Q: The target is a tRNA-binding protein from the Terrabacteria group: MGATSEDFQRLDIRVGKIVEVGELAQARKPSYRLTIDFGPLGRRRSVAAAKTNYGRDDLLNRQVVCVFNLPPRRVAGVLSEVLVLAATEADGTLRLLRPDTEAELGSQIT

The starting antibody Fv, numbered sequentially along each chain, is: VH: QVQLVQSGAEVKKPGASVKVSCKAFGYTSTKAIMHWVRQAPGQGLEWVGWIYISTGVTRYAQKFQGRVTMTRDTSISTAYMELSRLRSDDTAVYYCARQEYSKGKLTISWGQGTMVTVSS VL: DIQMTQSPSSVSASVGDRVTIACQASQYIDGFINWYQQRPGKAPQLLIYANSKLASGVPSRFSGSGSGTDFTLTINSLQPEDFATYYCQQYRYHPYTFGGGTKLEIK

Structure prediction before any mutation:
Amino acid sequence: MGATSEDFQRLDIRVGKIVEVGELAQARKPSYRLTIDFGPLGRRRSVAAAKTNYGRDDLLNRQVVCVFNLPPRRVAGVLSEVLVLAATEADGTLRLLRPDTEAELGSQIT
Amino acid sequence: QVQLVQSGAEVKKPGASVKVSCKAFGYTSTKAIMHWVRQAPGQGLEWVGWIYISTGVTRYAQKFQGRVTMTRDTSISTAYMELSRLRSDDTAVYYCARQEYSKGKLTISWGQGTMVTVSS
Amino acid sequence: DIQMTQSPSSVSASVGDRVTIACQASQYIDGFINWYQQRPGKAPQLLIYANSKLASGVPSRFSGSGSGTDFTLTINSLQPEDFATYYCQQYRYHPYTFGGGTKLEIK
């Protein structure tokens, strides 16, 4: 069965902005612990394996696209509350998604 | 227009538990956050925590951690807050508040409140 | 926890007056502040969110402003229905915290 329009509408996908970037030394993949600002929805924690091609300064204040309503997962002792969306290239390199131009924080992706 | 209806007042003894329900009426999205806020008689508002309706993920104020459990049943559009090991300073009106943020607009709908009285 | 210090704790004013209520956060909260109105015996209602945005159905005589740690709610041309207690709330850091409230009495 293919996905339906209703399947897509069940996902809560929001624009956020990375406001803190921390190290995650015990992760299997090189990863950051992120704090992401979603405007009126407040802040959420995430873990993303983006360290191979993003430095801290590349990430701070960057807008990202996140799935808000997946079950959280624990990664190296840190609770990851939202999934940061990225394109994954053949060598495992992540390319983070963001709005083409800056969007209001907490905006839904439709 | 979402309306929230809470369960009725409760009188409890110290050490007991209470479970307050909050049922939503009207069109409701599961992309909402239910907050619980309490107000002791004659006092201000205190945030207890929130539950994200679609996933059941919770965040509690540290002072309630270990004593509060927030749950929901999306099939009946109802959220719950359970507070255990009650003591007299838990006497308060407990409100549910449903937050939605869509198309640049924040809405918050409040239940009517549930008085919980803890006395010996 | 972020303490929200709200002043004054009470104020009496006449219909038509301009009233300003202040809220100071114990640390930087950016624009992560809401304002609520609570009429006697009723649940709170959202007035202002994200510092300065009016909630749906709230009259334009209400406005919010401020930055950093210092924020204000302003009521222009006070009306009889504005008799209530007003609360600020920060939501930048958990736990979310409220100010102590300002009781507005109308003569």
């Amino acid at each position: 069965m293919g996905a339906t329009s209703e399947d897509f509408q069940r996902l809560d996908i929001r624009v956020g902005k990375i406001v803190e970037v921390g190290e995650l030394a015990q992760a299997r993949k090189p990863s950051y612990r992120l704090t992401i600002d979603f405007g009126p929805l407040g802040r959420r924690r995430s873990v993303a394996a983006a360290k191979t091609n993003y430095g801290r300064d590349d990430l701070l204040n960057r807008q990202v696209v996140c799935v808000f309503n997946l079950p959280p997962r624990r990664v190296a002792g840190v609770l990851s509350e939202v999934l940061v969306l990225a394109a994954t290239e053949a060598d495992g390199t992540l390319r983070l998604l963001r709005p083409d131009t800056e969007a209001e924080l907490g905006s839904q992706i439709t | 227009q979402v309306q929230l209806v809470q369960s009725g007042a409760e009188v409890k003894k110290p050490g007991a538990s209470v479970k307050v329900s909050c049922k939503a009426f009207g069109y409701t999205s599961t992309k909402a956050i239910m907050h619980w806020v309490r107000q002791a008689p004659g006092q201000g508002l205190e945030w207890v925590g929130w539950i994200y309706i679609s996933t059941g993920v919770t965040r509690y104020a540290q002072k309630f951690q270990g004593r509060v459990t927030m749950t929901r049943d999306t099939s009946i559009s109802t959220a719950y807050m359970e507070l255990s090991r009650l003591r007299s300073d838990d006497t308060a009106v407990y409100y549910c508040a449903r937050q939605e943020y869509s198309k640049g607009k924040l809405t918050i709908s409040w239940g009517q409140g549930t008085m919980v009285t803890v006395s010996s | 926890d972020i303490q929200m210090t709200q002043s004054p704790s009470s104020v009496s004013a006449s219909v038509g007056d301009r009233v300003t209520i202040a809220c100071q956060a114990s640390q930087y909260i950016d624009g992560f502040i809401n304002w609520y109105q609570q009429r006697p015996g009723k649940a709170p209602q959202l007035l202002i969110y994200a510092n300065s945005k009016l909630a749906s159905g709230v009259p334009s005589r209400f406005s919010g402003s401020g930055s950093g740690t210092d924020f204000t709610l302003t009521i222009n041309s006070l009306q009889p229905e504005d008799f209530a207690t007003y609360y600020c709330q920060q939501y930048r850091y958990h736990p979310y915290t409220f100010g102590g409230g300002t009781k507005l009495e109308i003569k």

A: Every structure and binding outcome here is a prediction, with nothing measured.

Q: The first trial is light-chain Tyr96Arg, in CDR-L3. What happens?

A: The tyrosine only grazes target Leu41 and Gly42. The mutation is predicted to be deleterious, so the starting design remains the baseline. The variant has no reliable pose, and such faint contacts do not explain the loss.

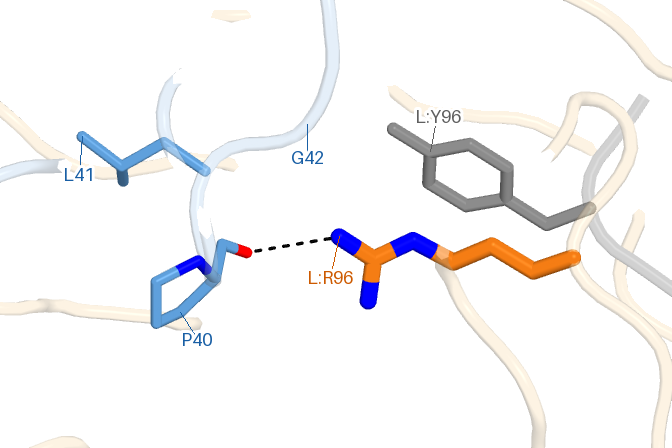
Light-chain Tyr96Arg near target Pro40, Leu41 and Gly42, with the old side chain gray, the new one orange and target residues blue. Each close-up shows one of several predicted models, with close polar atoms joined by dashes; the text follows the consensus of the predictions, so the two can differ.

Q: What about light-chain Tyr91Asp, in the same loop?

A: This ring rests against target Pro40. Computed binding goes down. The model cannot place the variant with confidence, but a short, charged side chain is probably a poor partner for proline's nonpolar ring.

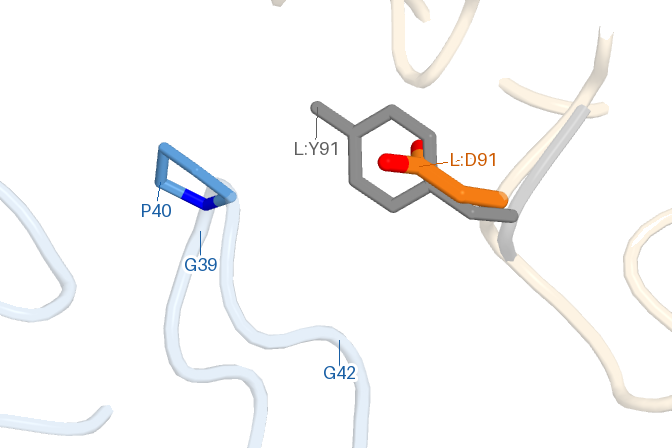
Light-chain Tyr91Asp with target Gly39, Pro40 and Gly42.

Q: And heavy-chain Tyr52Ser, in CDR-H2?

A: The tyrosine hydrogen-bonds to target Asp12 and lies against Phe68 and Asn69. The variant is predicted to bind more weakly. Its geometry is uncertain, though serine is presumably too small to cover the same surface.

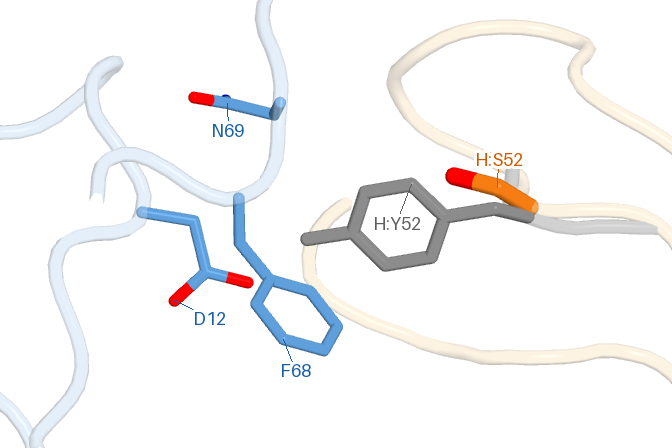
Heavy-chain Tyr52Ser with target Asp12, Phe68 and Asn69.

Q: How does heavy-chain Tyr101Trp fare in CDR-H3?

A: The tyrosine nestles against target Pro40, Leu41 and Gly106, with a backbone hydrogen bond to Arg14. The swap is predicted to be deleterious. No dependable pose emerges; the larger double ring may not fit the space.

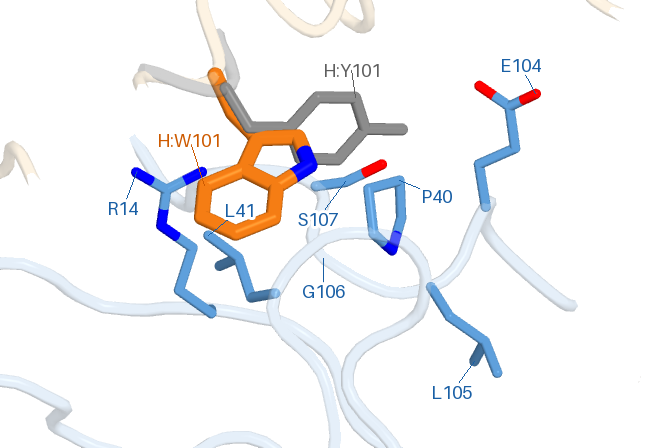
Heavy-chain Tyr101Trp with target Arg14, Pro40, Leu41 and Gly106.

Q: What does heavy-chain Ser54Arg do?

A: This CDR-H2 serine just brushes target Asn69. With arginine, computed binding falls. The new contacts are unclear, but a long cationic side chain could crowd this edge of the site.

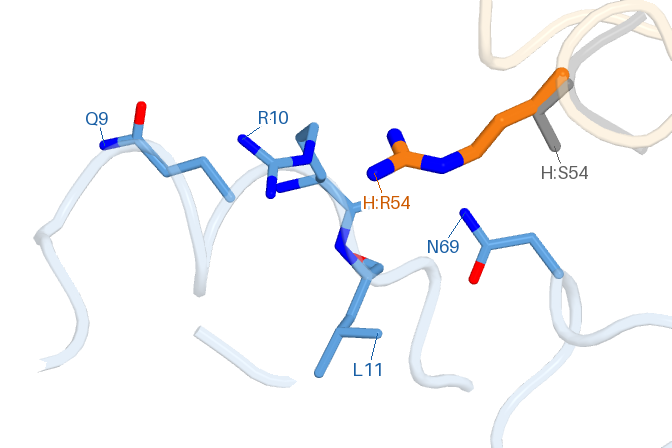
Heavy-chain Ser54Arg with target Gln9, Arg10, Leu11 and Asn69.

Q: And heavy-chain Ser102Arg, in CDR-H3?

A: The serine hydrogen-bonds to target Gln108. Weaker binding is predicted. There is no trustworthy pose to inspect, but arginine may be too long to preserve that close polar contact.

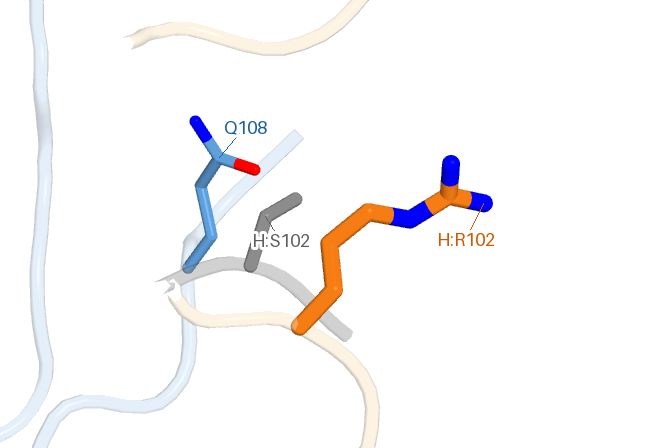
Heavy-chain Ser102Arg with target Gln108.

Q: What follows from heavy-chain Leu106Arg?

A: This CDR-H3 leucine sits against target Pro40. The mutation is predicted to be deleterious. The arrangement is unresolved, and the likely cost is putting a charge into a hydrophobic contact.

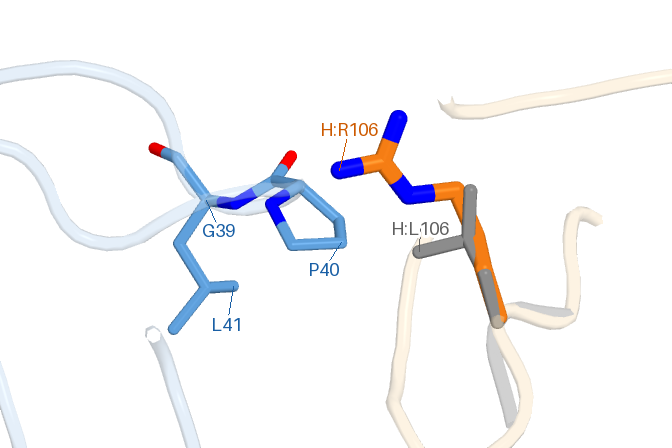
Heavy-chain Leu106Arg with target Gly39, Pro40 and Leu41.

Q: How about light-chain Arg92Glu, in CDR-L3?

A: The arginine lies against target Arg43, bringing two positive charges together. Computed binding goes down with glutamate. The variant cannot be placed reliably, so contacts do not explain why a seemingly complementary charge fails to help.

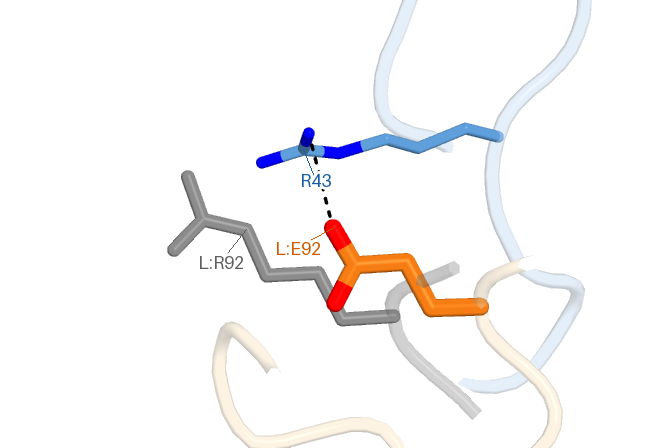
Light-chain Arg92Glu with target Arg43.

Q: What happens with heavy-chain Tyr52Arg?

A: In the baseline, still the starting design, this tyrosine meets target Asp12, Phe68 and Asn69. The variant is predicted to bind more weakly. Its pose is uncertain. Arginine could in principle pair with the aspartate, but, like serine, it probably cannot replace the aromatic packing.

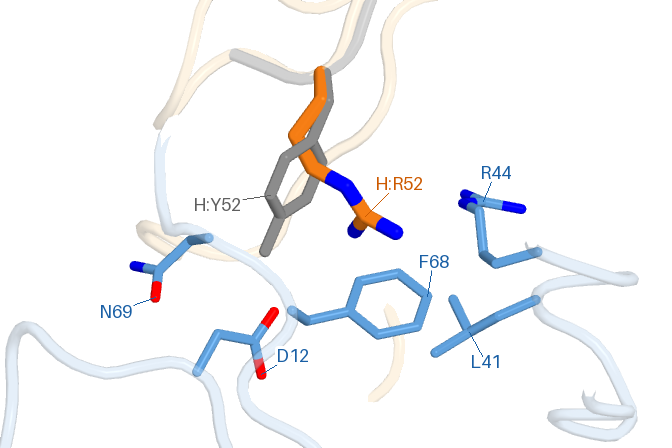
Heavy-chain Tyr52Arg with target Asp12, Arg44, Phe68 and Asn69.

Q: And light-chain Arg92Phe?

A: This again replaces the arginine pressed against target Arg43. Computed binding goes up sharply, and the variant becomes the baseline. Phenylalanine keeps the contact with Arg43. Elsewhere, heavy-chain Ser54 gains a hydrogen bond to target Asn69 and heavy-chain Val57 reaches target Pro71, while heavy-chain Gln99 loses its bond to the target Pro40 backbone.

The ring likely removes repulsion while offering a flat surface for the target arginine to lie on. Glutamate also removes the positive charge but offers no such surface, which may explain the difference.

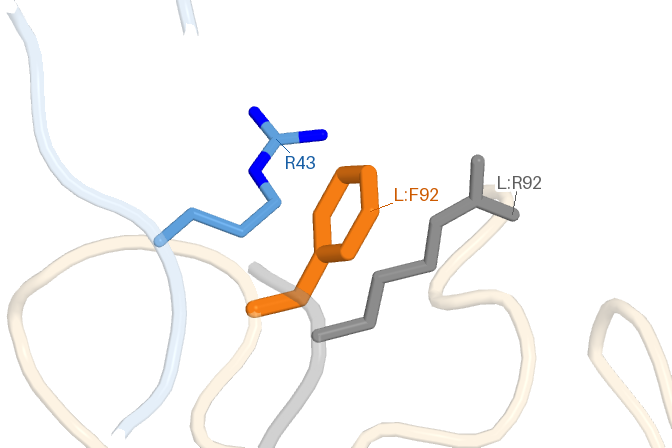
Light-chain Arg92Phe with target Arg43.

Q: On that baseline, what does light-chain Tyr93Asp do?

A: This neighboring tyrosine has no consistent contact with the target. The mutation is predicted to be beneficial and is carried forward. Aspartate forms salt bridges with target Arg43 and Arg45, and light-chain Phe92 adds a backbone hydrogen bond to target Arg43. An acid seems to suit this basic patch when it sits beside the packing residue rather than replacing it.

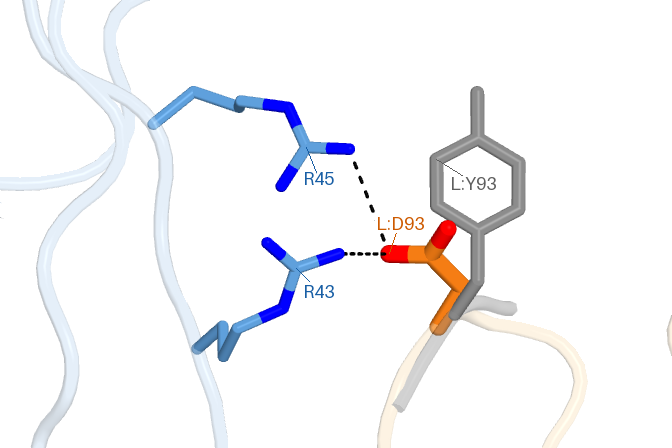
Light-chain Tyr93Asp with target Arg43 and Arg45.

Q: How does light-chain Tyr91Glu compare?

A: The tyrosine now covers target Pro40 and Gly42. The variant is predicted to bind far more weakly, so tyrosine stays. Glutamate scarcely reaches either residue, although heavy-chain Gln99 regains its hydrogen bond to the target Pro40 backbone. That bond apparently cannot make up for the lost ring packing.

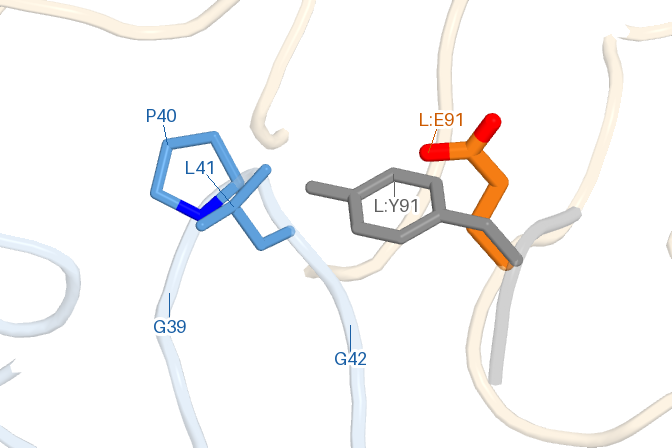
Light-chain Tyr91Glu with target Gly39, Pro40, Leu41 and Gly42.

Q: What about heavy-chain Lys31Glu, in CDR-H1?

A: The lysine hydrogen-bonds to the backbone of target Leu11 and leans on Asp12. Computed binding drops, and the baseline stands. Glutamate keeps only a glancing contact with Asp12, and heavy-chain Ser102 loses its bond to target Gln108. Repulsion between the two acids may add to the cost of the lost bonds.

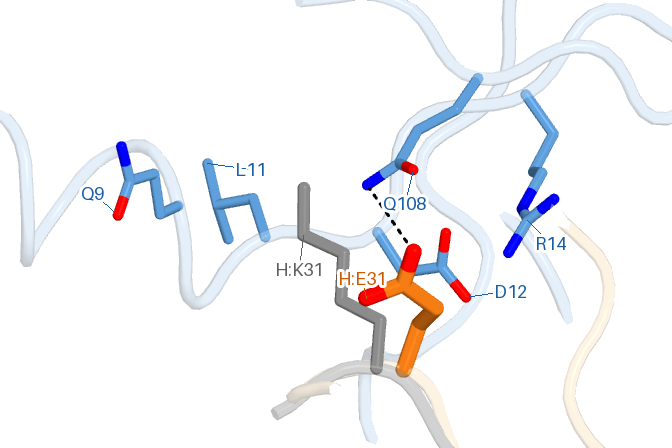
Heavy-chain Lys31Glu with target Leu11, Asp12 and Gln108.

Q: And heavy-chain Lys31Trp?

A: The same lysine contacts, with target Leu11 and Asp12, are at stake. This mutation is predicted to be neutral and is not kept. Tryptophan hydrogen-bonds to the backbone of target Gln9 and spreads across Gln9, Leu11, Asp12 and Gln108. These contacts seem to compensate for those of lysine, suggesting that a positive charge is not essential here.

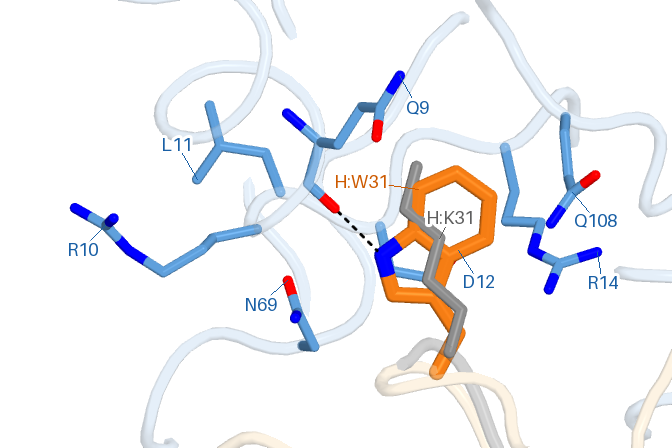
Heavy-chain Lys31Trp with target Gln9, Leu11, Asp12 and Gln108.

Q: What does heavy-chain Tyr52Phe do?

A: In this baseline, the tyrosine rests on target Phe68 and Asn69 without its earlier hydrogen bond to Asp12. The variant is predicted to bind more tightly and becomes the baseline. Phenylalanine retains both contacts, and heavy-chain Val57 now also meets target Leu70. Taken with the serine and arginine trials, this suggests that the ring is what matters, while a hydroxyl with no target partner may be costly to bury.

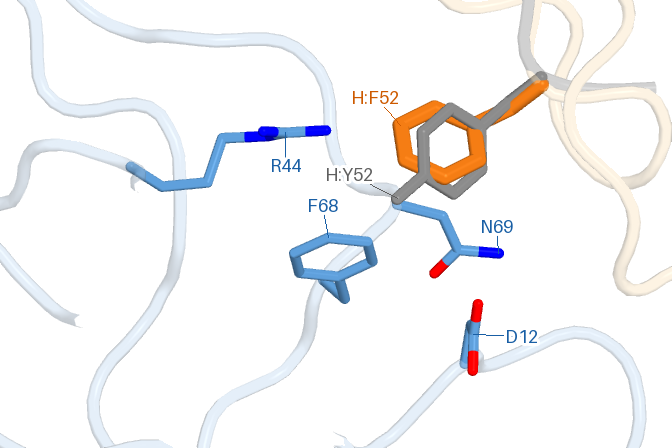
Heavy-chain Tyr52Phe with target Asp12, Arg44, Phe68 and Asn69.

Q: How does light-chain Tyr91Asp fare on this baseline?

A: The ring still lies over target Pro40 and Gly42. Computed binding falls steeply, and the mutation is dropped. Again no reliable pose emerges, but the changes elsewhere appear to leave this ring's packing important.

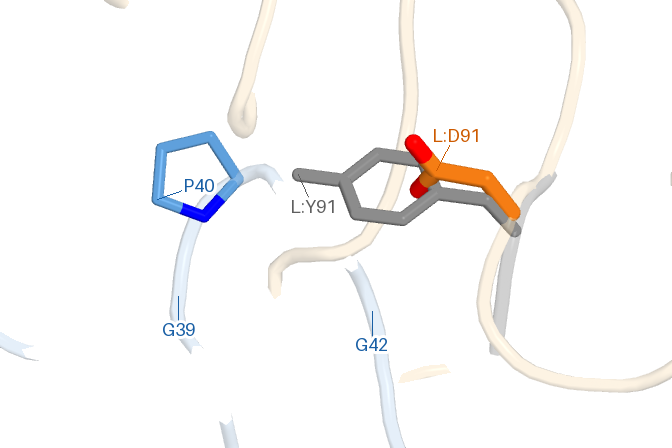
Light-chain Tyr91Asp with target Gly39, Pro40 and Gly42.

Q: Which design comes out best overall?

A: The one carrying light-chain Arg92Phe + light-chain Tyr93Asp + heavy-chain Tyr52Phe, which is predicted to bind far more tightly than the start and has a confidently modelled interface. Its sequence is: VH: QVQLVQSGAEVKKPGASVKVSCKAFGYTSTKAIMHWVRQAPGQGLEWVGWIFISTGVTRYAQKFQGRVTMTRDTSISTAYMELSRLRSDDTAVYYCARQEYSKGKLTISWGQGTMVTVSS VL: DIQMTQSPSSVSASVGDRVTIACQASQYIDGFINWYQQRPGKAPQLLIYANSKLASGVPSRFSGSGSGTDFTLTINSLQPEDFATYYCQQYFDHPYTFGGGTKLEIK

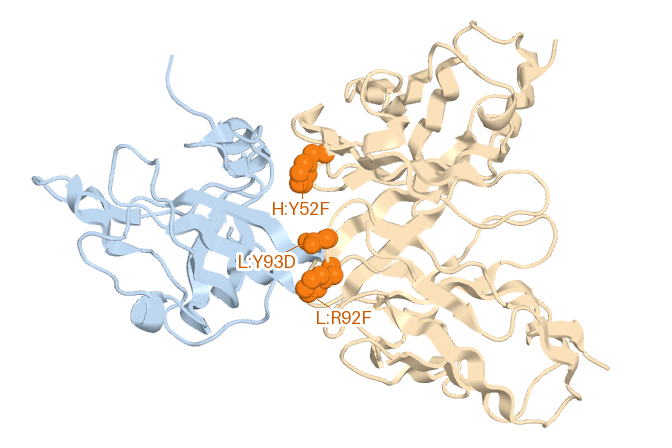
The whole final complex, with the target pale blue, the binder pale orange and side chains that differ from the start as orange spheres.

Q: So what does this target want from a binder?

A: The predictions favor nonpolar cover around target Pro40, supplied by light-chain Tyr91 and heavy-chain Tyr101 and Leu106. At target Arg43, they favor a ring with an acid next to it, light-chain Phe92 and Asp93. Against target Phe68 and Asn69, they prefer the plain aromatic ring of heavy-chain Phe52.

Around these patches, the small heavy-chain Ser54 and Ser102 hydrogen-bond to target Asn69 and Gln108, and heavy-chain position 31 accepts lysine or tryptophan. Modelled salt bridges join heavy-chain Arg59 to target Glu81 and light-chain Lys53 to target Glu104, though no trial tests them.

The predictions disfavor acids at light-chain 91 and heavy-chain 31, either arginine or glutamate at light-chain 92, serine at heavy-chain 52 and tryptophan at heavy-chain 101. They also disfavor arginine everywhere it is introduced: light-chain 96 and heavy-chain 52, 54, 102 and 106.